User: A loop leucine on this target, a RES domain-containing protein from Betaproteobacteria, meets both helices of a 64-residue minibinder.

The target is: MSVALWRIALASRSIAPTDLGGLGAGNTGGRWNSPGRPVVYAATSASLACLETVVHLNAGALPLNRVLVRIDVPEEVWNVRQSLLLASLAEGWNAVPAGSVSAEAGNAWLDGLLSALLMVPSAIVPDEFNVLLNPRHADAAKVTATTVRPWTYDARLLVERGTREVP

The starting binder is: ATPKEEEMFREKVEFVEFMLDAGLGRGFPDYYRAVQQLVREMRRKGASPELLRRAEAALRRAAQ

In silico complex, binder last:
Amino acid sequence: MSVALWRIALASRSIAPTDLGGLGAGNTGGRWNSPGRPVVYAATSASLACLETVVHLNAGALPLNRVLVRIDVPEEVWNVRQSLLLASLAEGWNAVPAGSVSAEAGNAWLDGLLSALLMVPSAIVPDEFNVLLNPRHADAAKVTATTVRPWTYDARLLVERGTREVP
Amino acid sequence: ATPKEEEMFREKVEFVEFMLDAGLGRGFPDYYRAVQQLVREMRRKGASPELLRRAEAALRRAAQ
Repeated sequence: MSVALWRIALASRSIAPTDLGGLGAGNTGGRWNSPGRPVVYAATSASLACLETVVHLNAGALPLNRVLVRIDVPEEVWNVRQSLLLASLAEGWNAVPAGSVSAEAGNAWLDGLLSALLMVPSAIVPDEFNVLLNPRHADAAKVTATTVRPWTYDARLLVERGTREVP
Repeated sequence: ATPKEEEMFREKVEFVEFMLDAGLGRGFPDYYRAVQQLVREMRRKGASPELLRRAEAALRRAAQ
């Protein structure tokens, strides 16, 4: 039995969209990791993966280099995942732009090698979860990723550059 | 097309060509429509004939 997670990945010449090395987030940092710490961000549903990625797109963009990736987690790896409970998170974990509260929590989990997976609330939809994969954890090798299809965003989700009107 | 628009179109055509070369873009109706939309915009804005020919070839590949 396996659990499916979802990621909308860039397709590039240097890194396959199915790569689970986490180098992109490692280079830039993210909400739950400082630069220098590789990690893979995934969502518990494809719709959440869409929301998590679309908020970073420029208005009028038509990205043509995205791929929907399914990440399959064996049940034994899933069952030992760590979780950060919404009620236990310190104020500022959901800041925009991302701040140190969330990054420090993720860094501690990454550095501690506590589990291959960390389940965290989404800052966009806190009732739902993102799941982080630590590529340095031994169980990361048991996780697989496959290409589902090219990902295109519905045009109604994209806001053109310079458009700022709200109904 | 302005020079900025031409550069944007070139980047997008290169993305599509890469996706197709990697086997990631063929036979998917939603991707085909996204490439079709790119070609339509390139025609409307007057992209260079050479770049438009590349985009049209990519569109045919996406249909396969």

How do they fit together?

Expert: That leucine is target Leu64. Binder Val16, Tyr31 and Leu38 gather around it, while binder Met19, Phe28 and Tyr31 meet target Pro150. All structures and binding effects here are computed, not measured.

User: Is binding better after the binder replacement p.Gln36Glu, or not? Gln36, in helix 2, has no lasting target contact.

Expert: Not better; predicted binding is about the same, so the starting binder remains the working design. Glu36 also lacks a steady partner, which probably explains this, although binder Lys12 now meets target Leu62.

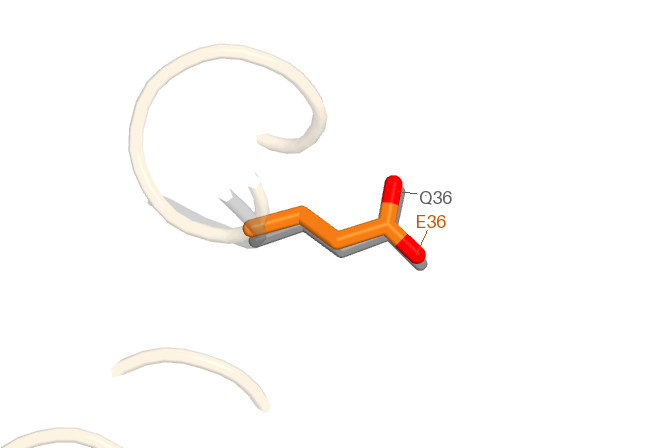
The p.Gln36Glu replacement, old side chain gray and new orange; target residues, otherwise blue, are too distant to appear. The close-ups each come from a single predicted structure, whose polar contacts are dashed; the description keeps to bonds found in a majority of the models.

User: Where does p.Phe28Met stand against the working design? The binder's loop residue Phe28 rests on target Arg149 and Pro150.

Expert: Far behind in predicted binding. Methionine reaches both partners, but binder Met19 loses target Asn65 and binder Ala34 loses target Thr152. A flexible chain may support the interface less well than a flat ring.

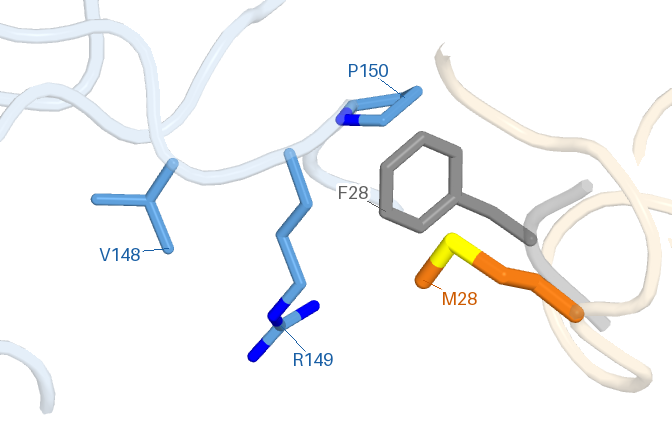
The p.Phe28Met replacement beside target Val148, Arg149 and Pro150.

User: What does p.Phe28Leu, at that same contact, do to binding?

Expert: It greatly weakens predicted binding. Leucine keeps both partners, but the binder shifts. Its Glu14 gains a salt bridge to target Arg13, while its Val16 leaves target Leu64 and its Phe18 leaves target Ala11 and Ser12. Hydrophobicity alone seems insufficient here.

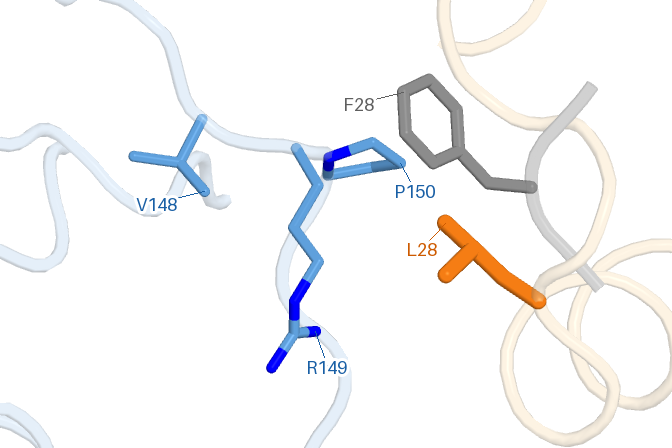
The p.Phe28Leu replacement beside target Val148, Arg149 and Pro150.

User: Weaker or stronger: the binder with p.Lys12Gln? Lys12, in helix 1, only grazes target Ala61, Leu62 and Leu64.

Expert: Stronger, by prediction, and this becomes the working design. Gln12 hydrogen-bonds to the backbone of target Leu64, binder Met8 gains target Ala61, and binder Tyr31 gains target Thr152. A neutral amide plausibly suits this exposed backbone better than a long, charged chain.

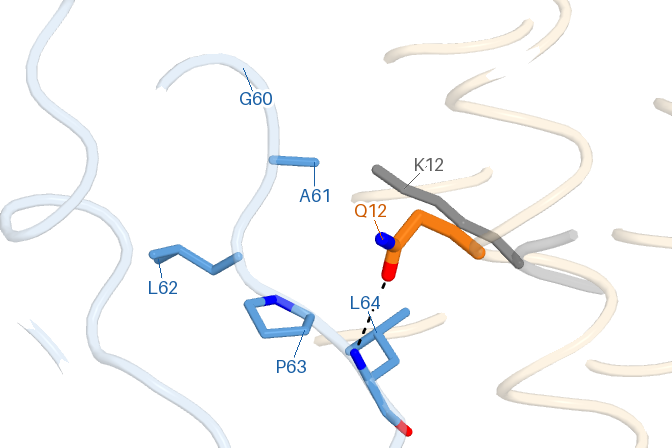
The p.Lys12Gln replacement beside target Gly60 through Leu64.

User: Is binding better after p.Gly25Met, or not? Gly25, in the binder's loop, just brushes target Pro150.

Expert: It is predicted to be much worse, even though Met25 settles against that proline. The loop may need glycine's small size or backbone freedom.

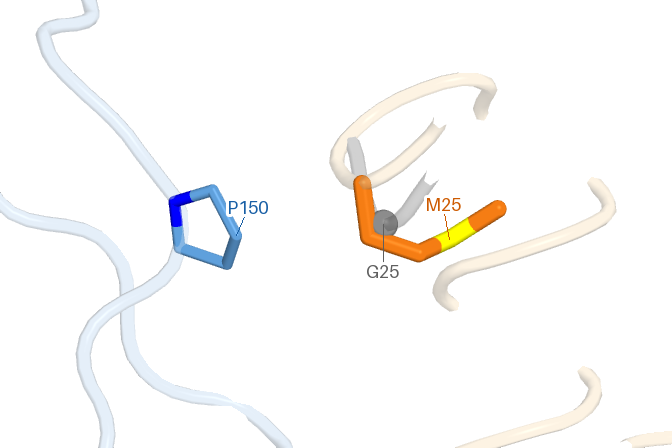
The p.Gly25Met replacement beside target Pro150.

User: Where does p.Phe18Glu + p.Met19Glu stand? In helix 1, Phe18 covers target Ala11, Ser12 and Arg13, and Met19 covers target Asn65, Val67 and Pro150.

Expert: Far behind the working design in predicted binding, with no reliable placement on the target. Burying two carboxylates against a partly nonpolar surface is probably costly, though their effects cannot be separated.

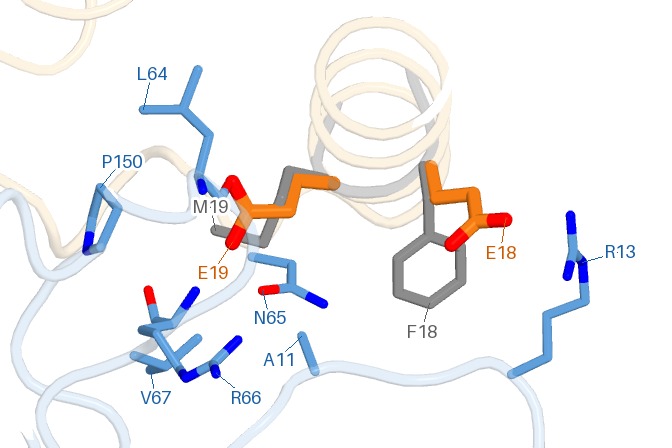
The p.Phe18Glu + p.Met19Glu variant laid onto the earlier pose, near target Ala11, Arg13, Asn65, Val67 and Pro150.

User: What does p.Gln12Ile + p.Asp30Arg do? Gln12 bonds to the backbone of target Leu64, and Asp30, in helix 2, skims target Thr152.

Expert: It sharply weakens modelled binding. Ile12 lies against target Leu62 and Leu64, but its side chain cannot hydrogen-bond, and Arg30 still only skims target Thr152. Binder Met8, Phe15 and Met19 each lose contact with a target partner. Either replacement could be responsible.

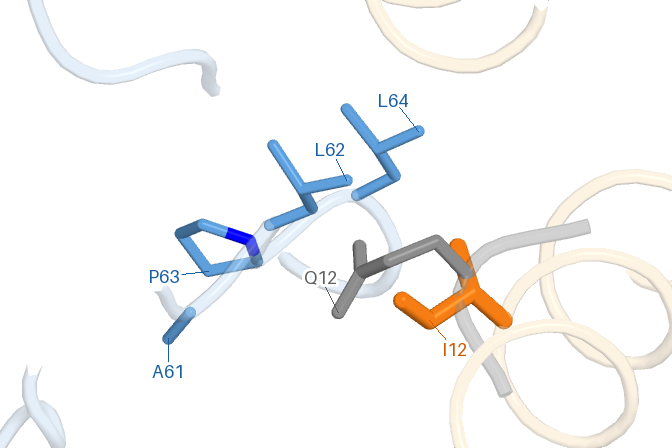
The p.Gln12Ile replacement beside target Ala61 through Leu64.

User: Weaker or stronger with p.Asp30Thr alone, at that faint contact with target Thr152?

Expert: Much weaker in the prediction, and the binding position becomes uncertain. So slight a contact does not explain this; aspartate may instead help stabilize the start of helix 2.

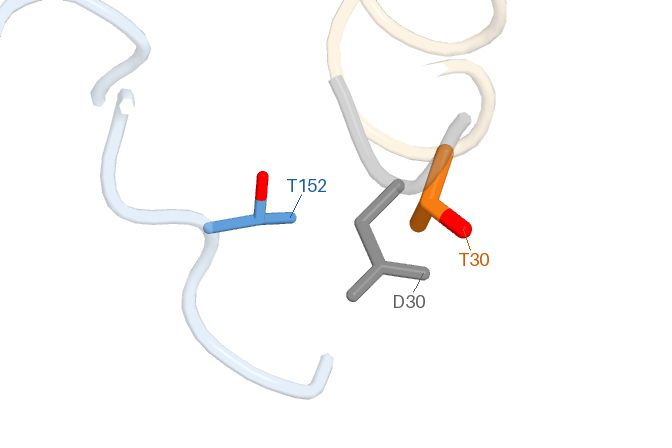
The p.Asp30Thr replacement beside target Thr152.

User: Is binding better after p.Phe15Tyr + p.Leu24Ile? Phe15, in helix 1, contacts target Leu64 and Asn65. Leu24, in the loop, grazes target Ala11, Pro17, Val67, Thr147 and Pro150.

Expert: Not better; predicted binding is essentially unchanged, and neither replacement is kept. Tyr15 retains the same partners, and Ile24 sits against target Val67 and Pro150. These conservative changes appear tolerated together.

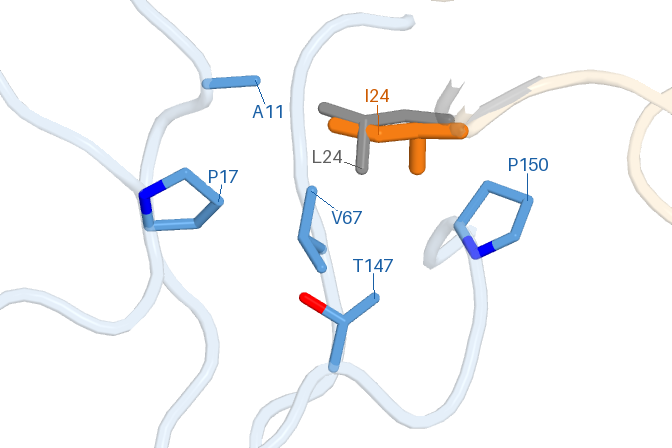
The p.Leu24Ile replacement among target Ala11, Pro17, Val67, Thr147 and Pro150.

User: Where does p.Phe15Thr + p.Phe28Val stand? The first ring meets target Leu64 and Asn65, the second target Arg149 and Pro150.

Expert: Far behind, as computed. Thr15 keeps its partners, but Val28 loses target Arg149, and binder Gln12 loses its hydrogen bond. The earlier variants make position 28 a suspect without clearing Thr15.

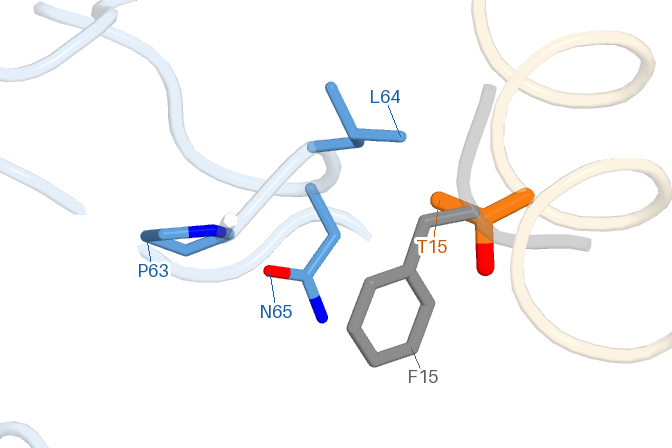
The p.Phe15Thr replacement beside target Pro63, Leu64 and Asn65.

User: What does p.Phe28Leu do now that the binder carries Gln12? Phe28 still lies on target Arg149 and Pro150.

Expert: It again greatly weakens predicted binding, this time leaving no dependable pose. Gln12 apparently cannot compensate for the missing ring.

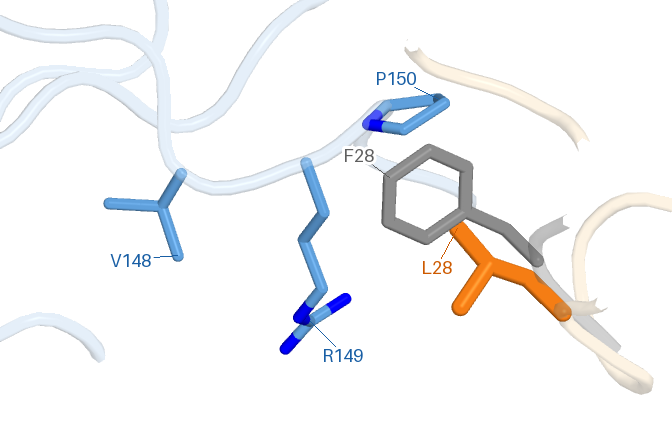
The p.Phe28Leu replacement near target Val148, Arg149 and Pro150.

User: Weaker or stronger with p.Phe28Asn, which swaps that same ring for an amide?

Expert: Weaker, by prediction. Asn28 hardly reaches target Pro150, and binder Tyr31 loses its packing against target Leu64. A small polar group probably cannot cover the surface the ring does.

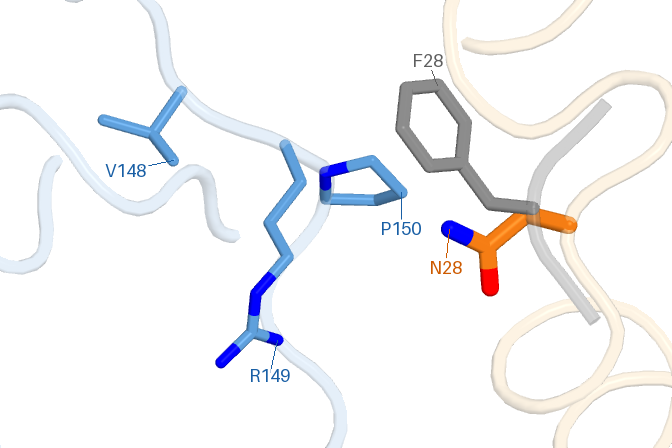
The p.Phe28Asn replacement beside target Val148, Arg149 and Pro150.

User: Is binding better after p.Gln12Glu + p.Tyr31Gln, or not? Both original residues hydrogen-bond to the backbone of target Leu64. Tyr31, in helix 2, also nestles among target Leu64, Pro150 and Thr152.

Expert: It is predicted to be far worse, with no trustworthy placement. Glutamate lacks the amide's hydrogen-bond donor, and glutamine lacks tyrosine's ring; either loss could matter.

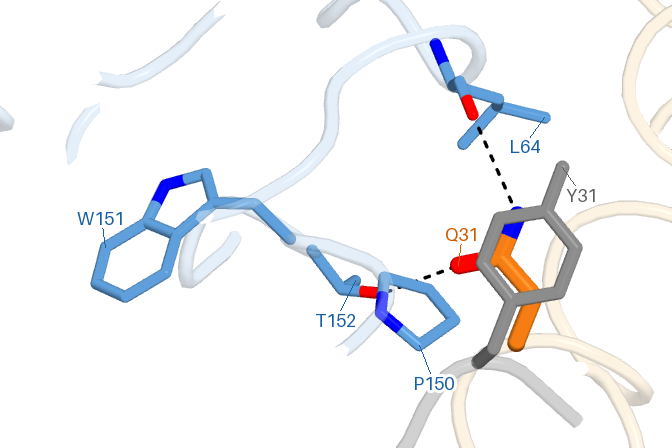
The p.Tyr31Gln replacement among target Leu64, Pro150, Trp151 and Thr152.

User: Where does p.Tyr31Glu stand, changing only that tyrosine with its bond and packing?

Expert: Far behind in predicted binding, with the pose unresolved. A short, charged side chain likely suits neither the nonpolar neighbors nor the reach to the target backbone.

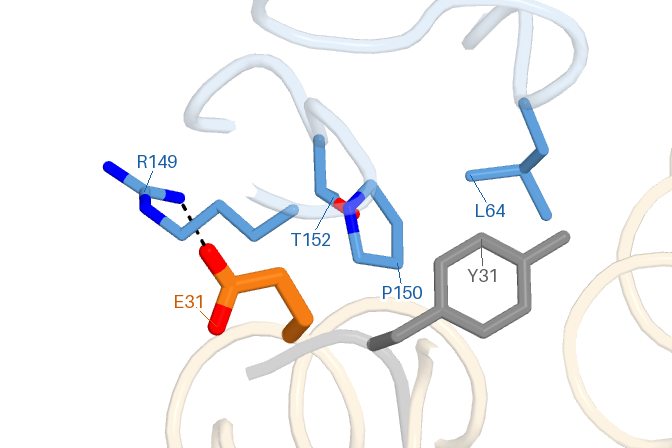
The p.Tyr31Glu replacement among target Leu64, Arg149, Pro150 and Thr152.

User: What does p.Phe15Tyr + p.Tyr31Met do? Phe15 touches target Leu64 and Asn65, while Tyr31 spans target Leu64, Pro150 and Thr152.

Expert: It severely weakens computed binding, and no clear pose emerges. Tyr15 is tolerated in an earlier pairing, so suspicion falls on Met31, which is hydrophobic but has neither ring nor hydroxyl.

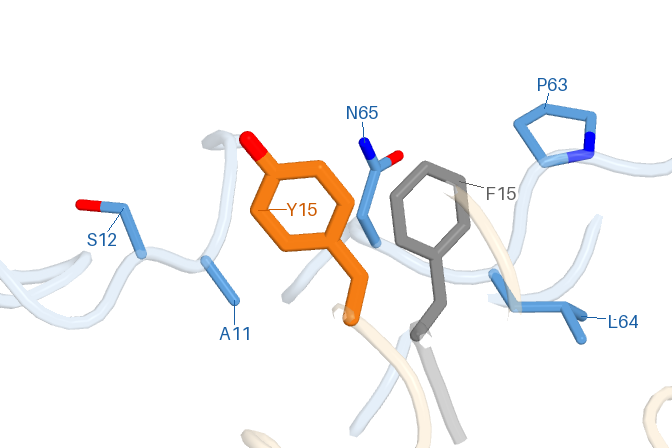
The p.Phe15Tyr replacement among target Ala11, Ser12, Pro63, Leu64 and Asn65.

User: Weaker or stronger with p.Ala1Ser + p.Phe15Asp? Ala1, at the binder's tip, has no steady partner, and Phe15 lies against target Leu64 and Asn65.

Expert: Stronger, by prediction, and both replacements join the working design. Ser1 has no steady partner either, Asp15 keeps only target Asn65, and the hydrogen bond from binder Gln12 moves to the backbone of target Leu62. A smaller, polar residue at 15 may let the helix settle differently, but neither replacement is tested alone.

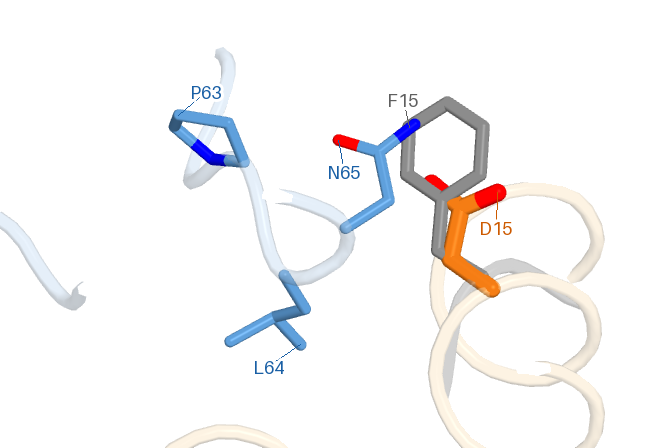
The p.Phe15Asp replacement beside target Pro63, Leu64 and Asn65.

User: Where does p.Tyr31Gln alone stand against this working design? Tyr31 still bonds to target Leu64 and lies against it and target Pro150 and Thr152.

Expert: Far behind in modelled binding. Gln31 retains only target Pro150, and binder Leu38 loses target Leu64. Glutamine can hydrogen-bond, but seems too short to bridge the site.

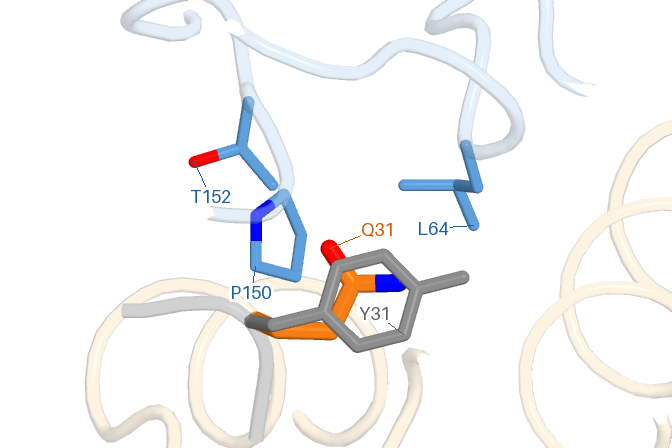
The p.Tyr31Gln replacement among target Leu64, Pro150 and Thr152.

User: What does p.Gly25Asp do, where the loop glycine lightly touches target Pro150?

Expert: It greatly weakens predicted binding. Asp25 touches that proline just as lightly, and binder Leu24 gains target Pro17, so contacts do not explain the loss. As with methionine, a side chain here may strain the loop.

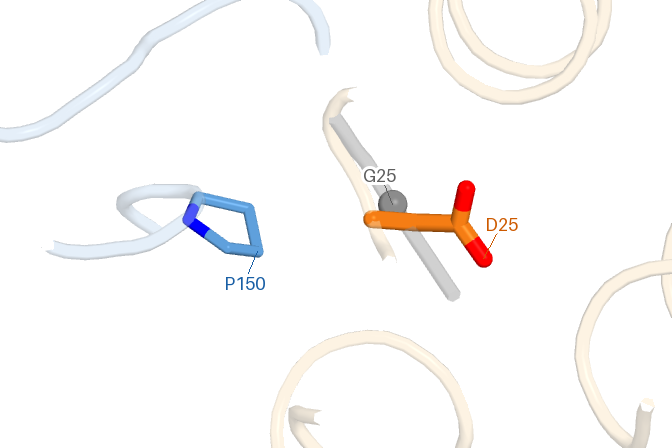
The p.Gly25Asp replacement beside target Pro150.

User: Which design is best overall?

Expert: The one carrying p.Ala1Ser + p.Lys12Gln + p.Phe15Asp. It is predicted to bind far better than the starting binder, with a confidently modelled interface.

Its sequence is: STPKEEEMFREQVEDVEFMLDAGLGRGFPDYYRAVQQLVREMRRKGASPELLRRAEAALRRAAQ

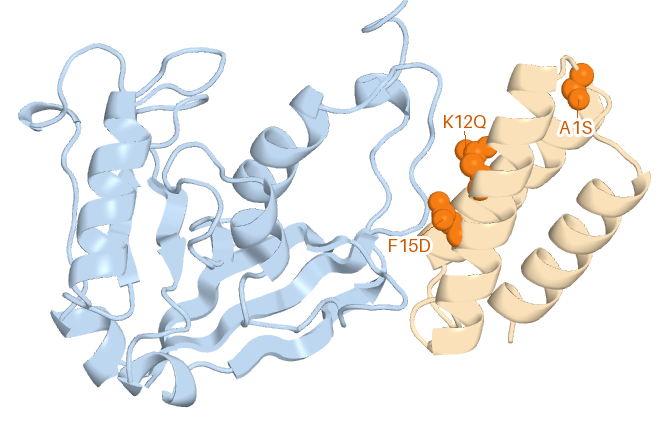
The final complex, target pale blue and binder pale orange, with side chains that differ from the start as orange spheres.

User: What does this target want from a binder?

Expert: The predictions favor two aromatic anchors on the binder: Phe28 against target Arg149 and Pro150, and Tyr31 linking target Pro150 and Thr152 to target Leu64 and its backbone. They also favor glutamine at binder position 12, bonding to the backbone of that same target loop. Position 15 needs no ring, and aspartate there is favored alongside binder Ser1.

Binder Phe18 and Met19 supply nonpolar packing, as do binder Val16, Ala34 and Leu38, though those three are untested. The predictions argue against making binder positions 18 and 19 both acidic, trading either anchor for an aliphatic or polar chain, or replacing binder Gly25 or Asp30, however slight their target contacts look.